Mutations in a nanobody designed against a winged helix-turn-helix regulator

The target is a winged helix-turn-helix transcriptional regulator from Planctomycetota, possibly a single domain of it: MVKAPDSLLPTERLEEAALVMRVMAHPHRLRICELLLRERISVNEIAEHLGIPSNATSQHLGIMKAYGILGSEREGKTVYYRVISPQPAWVLACIRTHMPAQAGSAPSATGGSSLAPAGAAPPPTGG

The starting binder is a nanobody (VHH) of 113 residues: EVQLVESGGGVVQPGGSLRLSCVASRIDVRFYLMAWYRQTPGNQRDWLATINPFGDIKYADSVKGRFTVSRDNAKNTVYLQMNSLRPEDTALYYCRDQGAGYWGQGTLVTVSS

In silico complex, binder last:
């Protein structure tokens, strides 16, 4: 990890980051990004992972899509969402490093499964 | 715009090996769900393998144990090492930024005796 330079970041960069942070500041939205970065799954499958109704799941997905975090793609009658920006991976990597699955673990030594998405990614379909 | 360029395809005999490369521009392969697919004429693209930003790798059963995915962050490149190739592996091979849905143009692999 390269150390940050001494100069301040441009205000425009902070405004962009703050927007992403506001959109991702929900545990369900963080989980959605985690799942979609691991596997290609449907809205119903996401809802099952979250333990909430599909309509509530769709509202989260729509918000993240409106703000450019997610995109969507139709395959047959099913709509799939995907992460189209790098920021969710940055945020989740930071979380995995500094908020490890096992309390008391050193952040860099984390091997826990608490932020783990569902198992192996499903076979992705062509777009 | 994002571009993915596959290379390393060619003609090999059954039992042979090839290493495919996917060089990305305008995205950092570390931060996206990257995948390999293949396509035979008249068929849809079949998923082969995925490498995610967390370092997890998953394979389709048809290639598990024969194909290996790796990533070279310095070269912004994802690799598919294909061993013990069979005639049914003959296909056009694609990499994909699964997160954003971008496809490469493909590299042809022909396995023939």
């Amino acid at each position: 990890m390269v150390k940050a330079p001494d100069s301040l970041l441009p205000t425009e960069r902070l405004e962009e980051a703050a927007l992403v942070m506001r959109v991702m500041a929900h545990p369900h939205r963080l989980r959605i990004c985690e799942l979609l970065l691991r596997e290609r799954i449907s809205v119903n499958e996401i809802a099952e992972h979250l333990g909430i109704p599909s309509n509530a799941t769709s509202q989260h997905l729509g918000i993240m899509k409106a703000y450019g975090i997610l995109g969507s793609e139709r395959e047959g009658k099913t709509v799939y969402y995907r992460v189209i920006s790098p920021q969710p991976a940055w945020v989740l990597a930071c979380i995995r490093t500094h908020m490890p699955a096992q309390a008391g673990s050193a952040p860099s030594a984390t091997g826990g499964s608490s932020l783990a998405p569902a198992g192996a990614a499903p076979p992705p379909t062509g777009g | 715009e994002v571009q993915l360029v596959e290379s390393g395809g060619g003609v090999v005999q059954p039992g042979g090996s090839l290493r495919l490369s996917c060089v990305a521009s305008r995205i950092d392969v570390r931060f996206y769900l990257m995948a390999w697919y293949r396509q035979t004429p008249g068929n849809q693209r079949d998923w082969l393998a995925t490498i995610n930003p967390f370092g997890d790798i998953k394979y389709a059963d048809s290639v598990k144990g024969r194909f290996t995915v790796s990533r070279d962050n310095a070269k912004n490149t994802v690799y598919l090492q294909m061993n013990s190739l069979r005639p049914e592996d003959t296909a056009l091979y694609y990499c994909r930024d699964q997160g954003a849905g971008y496809w490469g143009q493909g590299t042809l692999v022909t396995v023939s005796s």

The site on the target includes a helical stretch bearing Glu34, Leu37 and Arg38, followed by a loop with Glu39. Nearby lie the strand residues Glu73 and Arg82, a short loop with Ile84 and Ser85, and a helical stretch from Pro86 to Arg96. The proline-rich C-terminal tail also contributes.

Residues are numbered sequentially along each chain, not by an antibody scheme, and CDR1 to CDR3 are the binder's three recognition loops. All structures, and all gains, losses and ties in binding, are computed rather than measured. Each trial mutates the current lead, the best design so far, and is compared with it. The first lead is the starting binder, which cannot be placed on the target with confidence.

Trial 1. F54R counts as a predicted loss for binding the target. The mutation exchanges an aromatic ring in CDR2 for a flexible, positively charged side chain. Neither version has a reliable pose, so no contacts explain the result, and Phe54 stays.

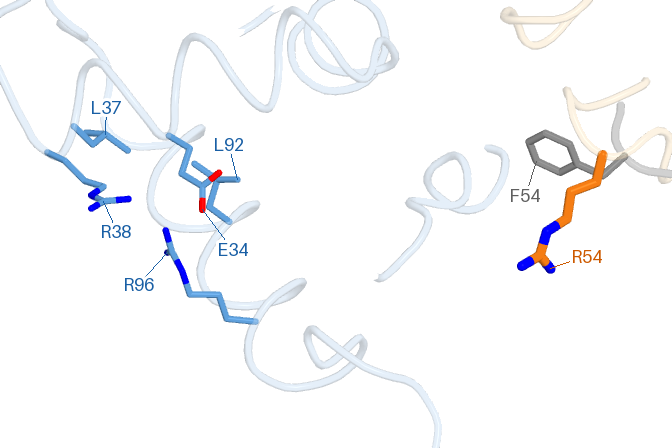
Binder mutation F54R near target Glu34, Leu37, Arg38, Leu92 and Arg96, with the old side chain gray, the new one orange and target residues blue. These views use one predicted model apiece and draw its polar contacts as dashes; the text counts only contacts that most of the models share.

Trial 2. With F54Y, the binder underperforms the current lead in predicted binding. Tyrosine keeps the CDR2 ring and adds only a hydroxyl, a group that is costly to bury without a hydrogen-bond partner. The pose remains uncertain, so whether that cost applies here is unknown. The mutation is dropped.

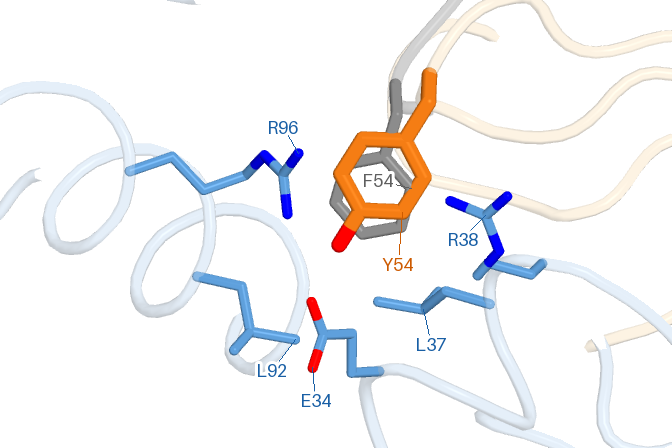
Binder mutation F54Y with target Glu34, Leu37, Arg38, Leu92 and Arg96.

Trial 3. Following F31I, the binder is expected to bind the target less tightly. This CDR1 position stays hydrophobic but trades a flat ring for a shorter, branched side chain. Shape or size may therefore matter, although there is no dependable pose in which to check. Phe31 is retained.

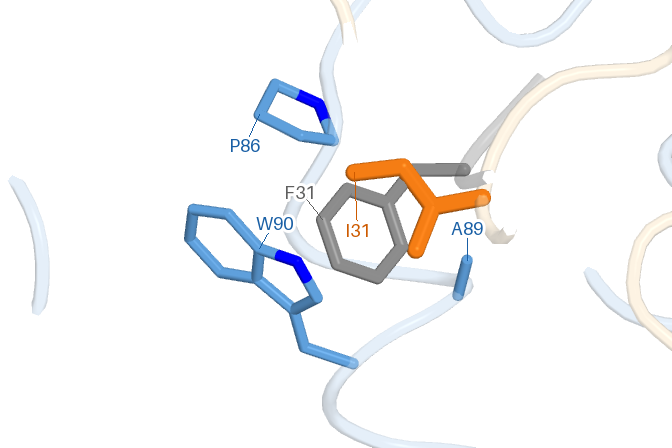
Binder mutation F31I with target Pro86, Ala89 and Trp90.

Trial 4. Predicted binding after F31M deteriorates. Methionine is longer and more adaptable than isoleucine, yet it also falls short of phenylalanine, and the binder still has no well-defined placement. The two results suggest a preference for a ring at binder position 31. The starting binder remains the current lead.

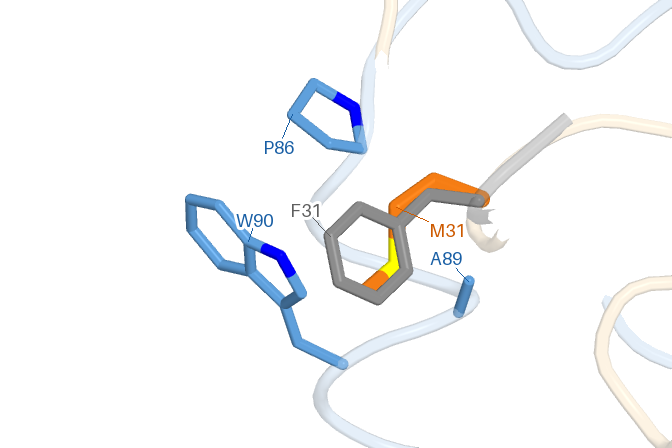
Binder mutation F31M with target Pro86, Ala89 and Trp90.

Trial 5. Once D56E is made, the modelled interaction with the target is strengthened. The binder now adopts a credible pose, in which Glu56 of CDR2 forms a salt bridge with target Arg38. The charge is unchanged, so the likely advantage is the extra methylene, which lets the carboxylate reach further toward the arginine. This variant becomes the current lead.

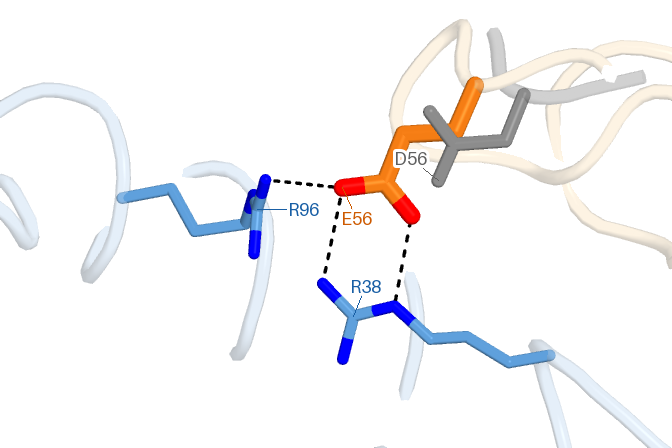
Binder mutation D56E with target Arg38 and Arg96.

Trial 6. F31Y and A100L together count as a predicted gain for binding. In CDR1, Tyr31 rests against target Pro86, Ala89 and Trp90, just as Phe31 does. In CDR3, the backbone hydrogen bond from Ala100 to target Arg82 gives way to a contact between Leu100 and target Ile84, and the pose shifts. Pairing two aliphatic side chains plausibly buries more nonpolar surface, but the trial does not separate the two mutations. Both are carried forward.

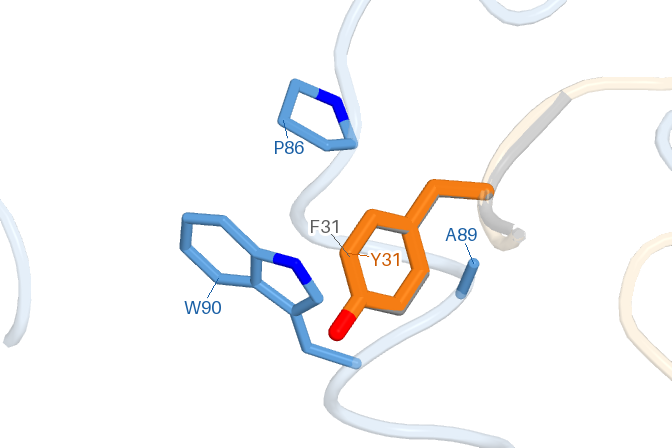
Binder mutation F31Y with target Pro86, Ala89 and Trp90.

Trial 7. With Y31F and K58R, the binder performs much like the current lead in predicted binding. Removing the hydroxyl leaves the ring at binder position 31 on the same three target residues. In CDR2, Lys58 lies against Leu115 of the target's tail, whereas Arg58 forms a salt bridge with target Glu39 in a shifted pose. The new charge pair brings no net benefit in this combination, perhaps because it replaces another contact. Neither mutation is kept.

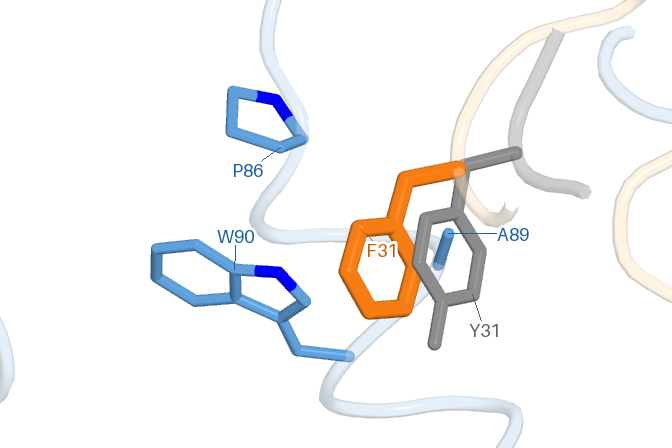
Binder mutation Y31F with target Pro86, Ala89 and Trp90.

Trial 8. Following Y32F and K58Y, the binder is expected to bind far less tightly. In the current lead, Tyr32 of CDR1 touches target Ser85 and Lys58 touches target Leu115, but the variant can no longer be placed reliably. Replacing a flexible cation with a bulky neutral ring is the more drastic change, though either mutation could be responsible. Both are discarded.

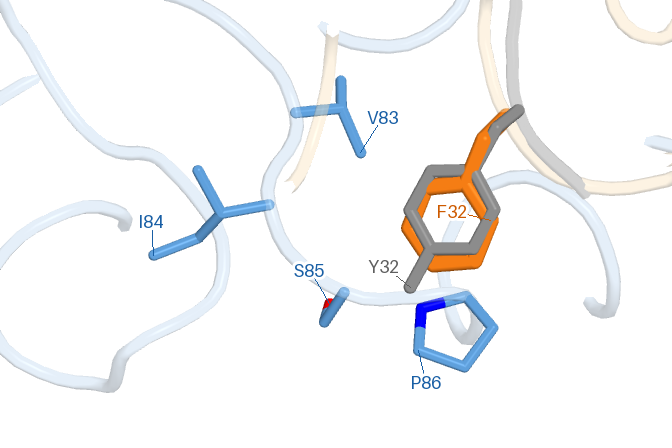
Binder mutation Y32F with target Val83, Ile84, Ser85 and Pro86.

Trial 9. Predicted binding after L33R improves. Leu33 in CDR1 only grazes target Leu37 and Arg38, whereas the longer Arg33 lies against target Leu37 and Glu39. Arginine probably suits this boundary between nonpolar and acidic surface because it offers a hydrocarbon stem and a positive tip, although no salt bridge is modelled. The pose also adjusts, bringing binder Tyr32 onto target Ile84. Arg33 joins the current lead.

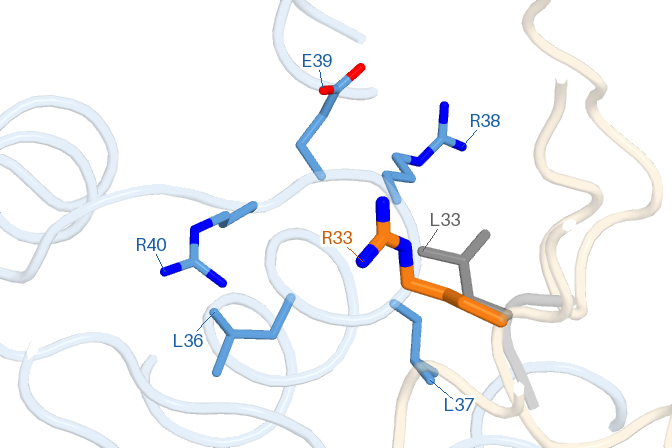
Binder mutation L33R with target Leu36, Leu37, Arg38, Glu39 and Arg40.

Trial 10. Once Y32F is made alone, the modelled interaction is preserved at about the level of the current lead. Despite a shift in pose, Phe32 covers target Ile84, Ser85 and Pro86 as Tyr32 does, so the hydroxyl appears dispensable. This points toward K58Y as the cause of the loss in trial 8, although that binder lacked Arg33. Tyr32 is left in place.

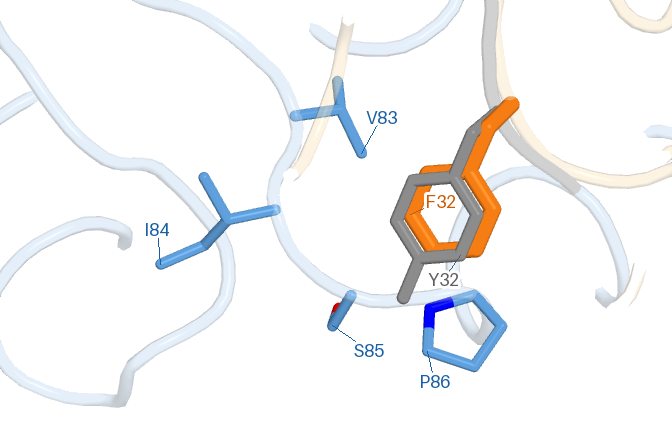
Binder mutation Y32F with target Val83, Ile84, Ser85 and Pro86.

Trial 11. F54W and E56P together count as a large predicted loss for binding. In the current lead, Phe54 nestles among target Glu34, Leu37, Arg38, Leu92 and Arg96, while Glu56 pairs with target Arg38. The variant has no trustworthy pose. Tryptophan may be too large for that space, and proline both removes the charge and constrains the CDR2 backbone. Their shares of the loss are unresolved, and neither is adopted.

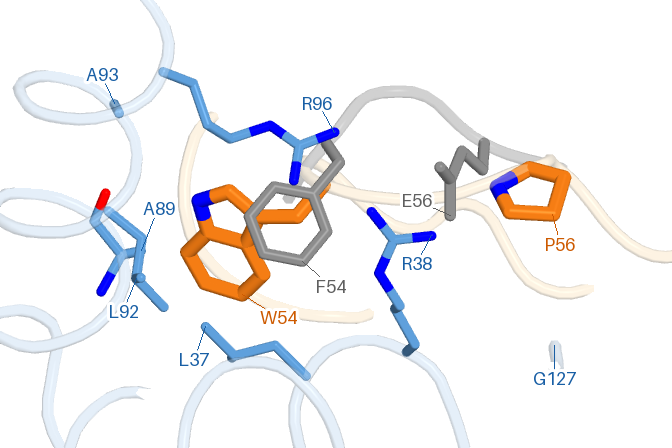
Binder mutations F54W and E56P with target residues including Leu37, Arg38, Leu92 and Arg96.

Trial 12. With Y32G, the binder falls far below the current lead in predicted binding. Glycine removes the ring that covers target Ile84, Ser85 and Pro86, and the pose becomes uncertain. Since phenylalanine is tolerated here, the loss probably reflects the missing ring surface, possibly compounded by a more flexible CDR1. The mutation is rejected.

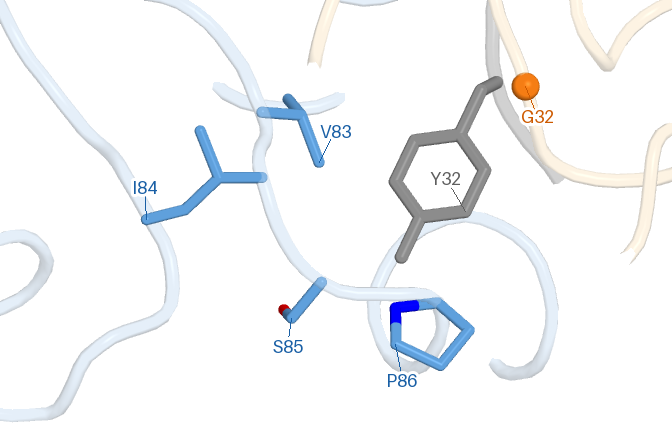
Binder mutation Y32G with target Val83, Ile84, Ser85 and Pro86.

Trial 13. Following Y31L and F54I, the binder is expected to bind much more weakly. Two rings become smaller aliphatic groups: Tyr31, which contacts target Pro86, Ala89 and Trp90, and Phe54, which sits between target residues such as Leu37 and Leu92. No convincing pose remains. The cause cannot be assigned to either position, but the result agrees with trials 1 to 4 and suggests that hydrophobicity alone is insufficient. The current lead is unchanged.

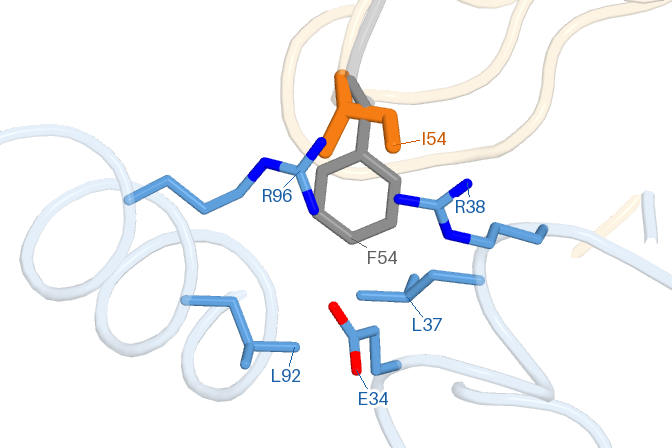
Binder mutation F54I with target Glu34, Leu37, Arg38, Leu92 and Arg96.

Trial 14. Predicted binding after Y32W and G101Q improves. Trp32 presents a broader ring to the same target residues as Tyr32, namely Ile84, Ser85 and Pro86. In CDR3, Gly101 scarcely reaches target Arg82, whereas Gln101 lies along it and hydrogen-bonds to both it and target Glu73. An amide can donate and accept hydrogen bonds, which suits such an acidic and basic pair. The pose shifts, and binder Tyr31 loses contact with target Pro86. Either mutation may supply the gain, and both enter the current lead.

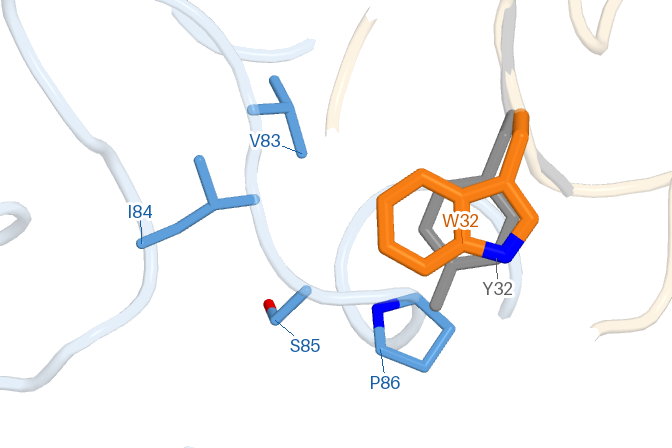
Binder mutation Y32W with target Val83, Ile84, Ser85 and Pro86.

Trial 15. Once W32K and I57E are made, the modelled interaction is severely undermined. Lysine puts a narrow, charged chain where Trp32 covers target Ile84, Ser85 and Pro86, and the binder loses its defined placement. Ile57 in CDR2 has no consistent target contact, which makes W32K the likelier cause, but an effect of Glu57 on loop shape or overall charge is not excluded. Both are dropped.

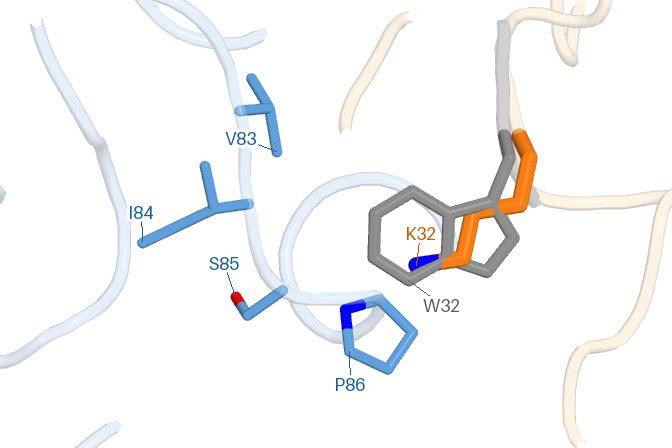
Binder mutation W32K with target Val83, Ile84, Ser85 and Pro86.

Trial 16. Y31I and F54Y together count as a large predicted loss for binding. In a shifted pose, Ile31 touches target Pro86 and Ala89 but loses the contact that Tyr31 makes with target Trp90. Tyr54 keeps target Leu37, Arg38 and Arg96 and hydrogen-bonds to the backbone of target Glu34, but no longer reaches target Leu92. Binder Asn52 gains a hydrogen bond to the backbone of target Arg38, while binder Pro53 leaves target Ala89. The new polar bonds apparently fail to repay the lost nonpolar contacts, consistent with the separate losses for Tyr54 and Ile31 in trials 2 and 3. Neither mutation is kept.

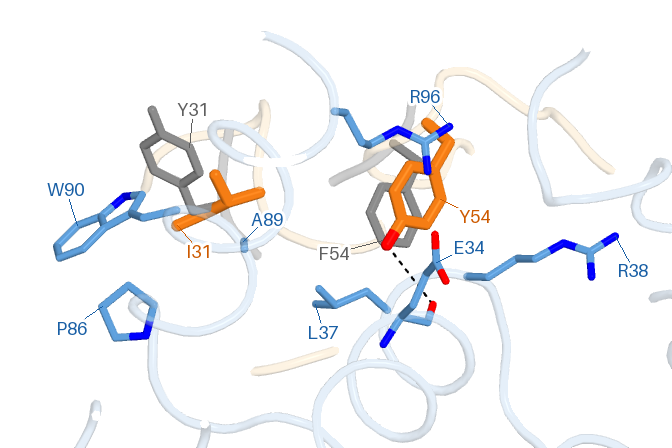
Binder mutations F54Y and Y31I with target Glu34, Leu37, Arg38, Pro86, Ala89, Trp90 and Arg96.

The best design overall comes from trial 14 and carries F31Y, Y32W, L33R, D56E, A100L and G101Q. Its predicted binding is far better than that of the starting binder, and its interface is modelled with moderate confidence.

Its sequence is: EVQLVESGGGVVQPGGSLRLSCVASRIDVRYWRMAWYRQTPGNQRDWLATINPFGEIKYADSVKGRFTVSRDNAKNTVYLQMNSLRPEDTALYYCRDQGLQYWGQGTLVTVSS

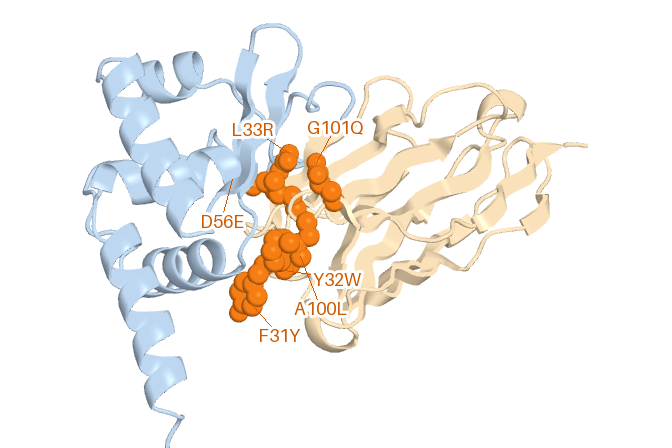
The whole final complex, with the target pale blue, the binder pale orange and side chains that differ from the start as orange spheres.

For this target, the predictions favor three aromatic binder residues at the core of the interface. Position 54 prefers phenylalanine, set among target Glu34, Leu37, Arg38, Leu92 and Arg96. Position 31 takes tyrosine or phenylalanine against target Ala89 and Trp90, and position 32 takes tryptophan, tyrosine or phenylalanine over target Ile84, Ser85 and Pro86. Further nonpolar contacts join binder Leu100 to target Ile84, binder Pro53 to target Leu37 and Ala89, and the binder's framework Trp47 to target Pro122 and Pro123.

Around this core, the predictions favor long polar side chains. Binder position 56 wants glutamate for target Arg38, and position 33 wants arginine beside target Leu37 and Glu39. Position 58 suits lysine or arginine, and in the best design Lys58 forms a salt bridge with target Glu39. Binder Gln101, tested only alongside Trp32, links target Glu73 and Arg82, while the backbone of binder Gly99 also hydrogen-bonds to that arginine.

The predictions weigh against replacing binder Phe54, removing the rings at binder positions 31 and 32, or giving up nonpolar contacts for extra hydrogen bonds. Proline at binder position 56, glutamate at 57 and tyrosine at 58 also warrant caution, although each is tested only together with another mutation.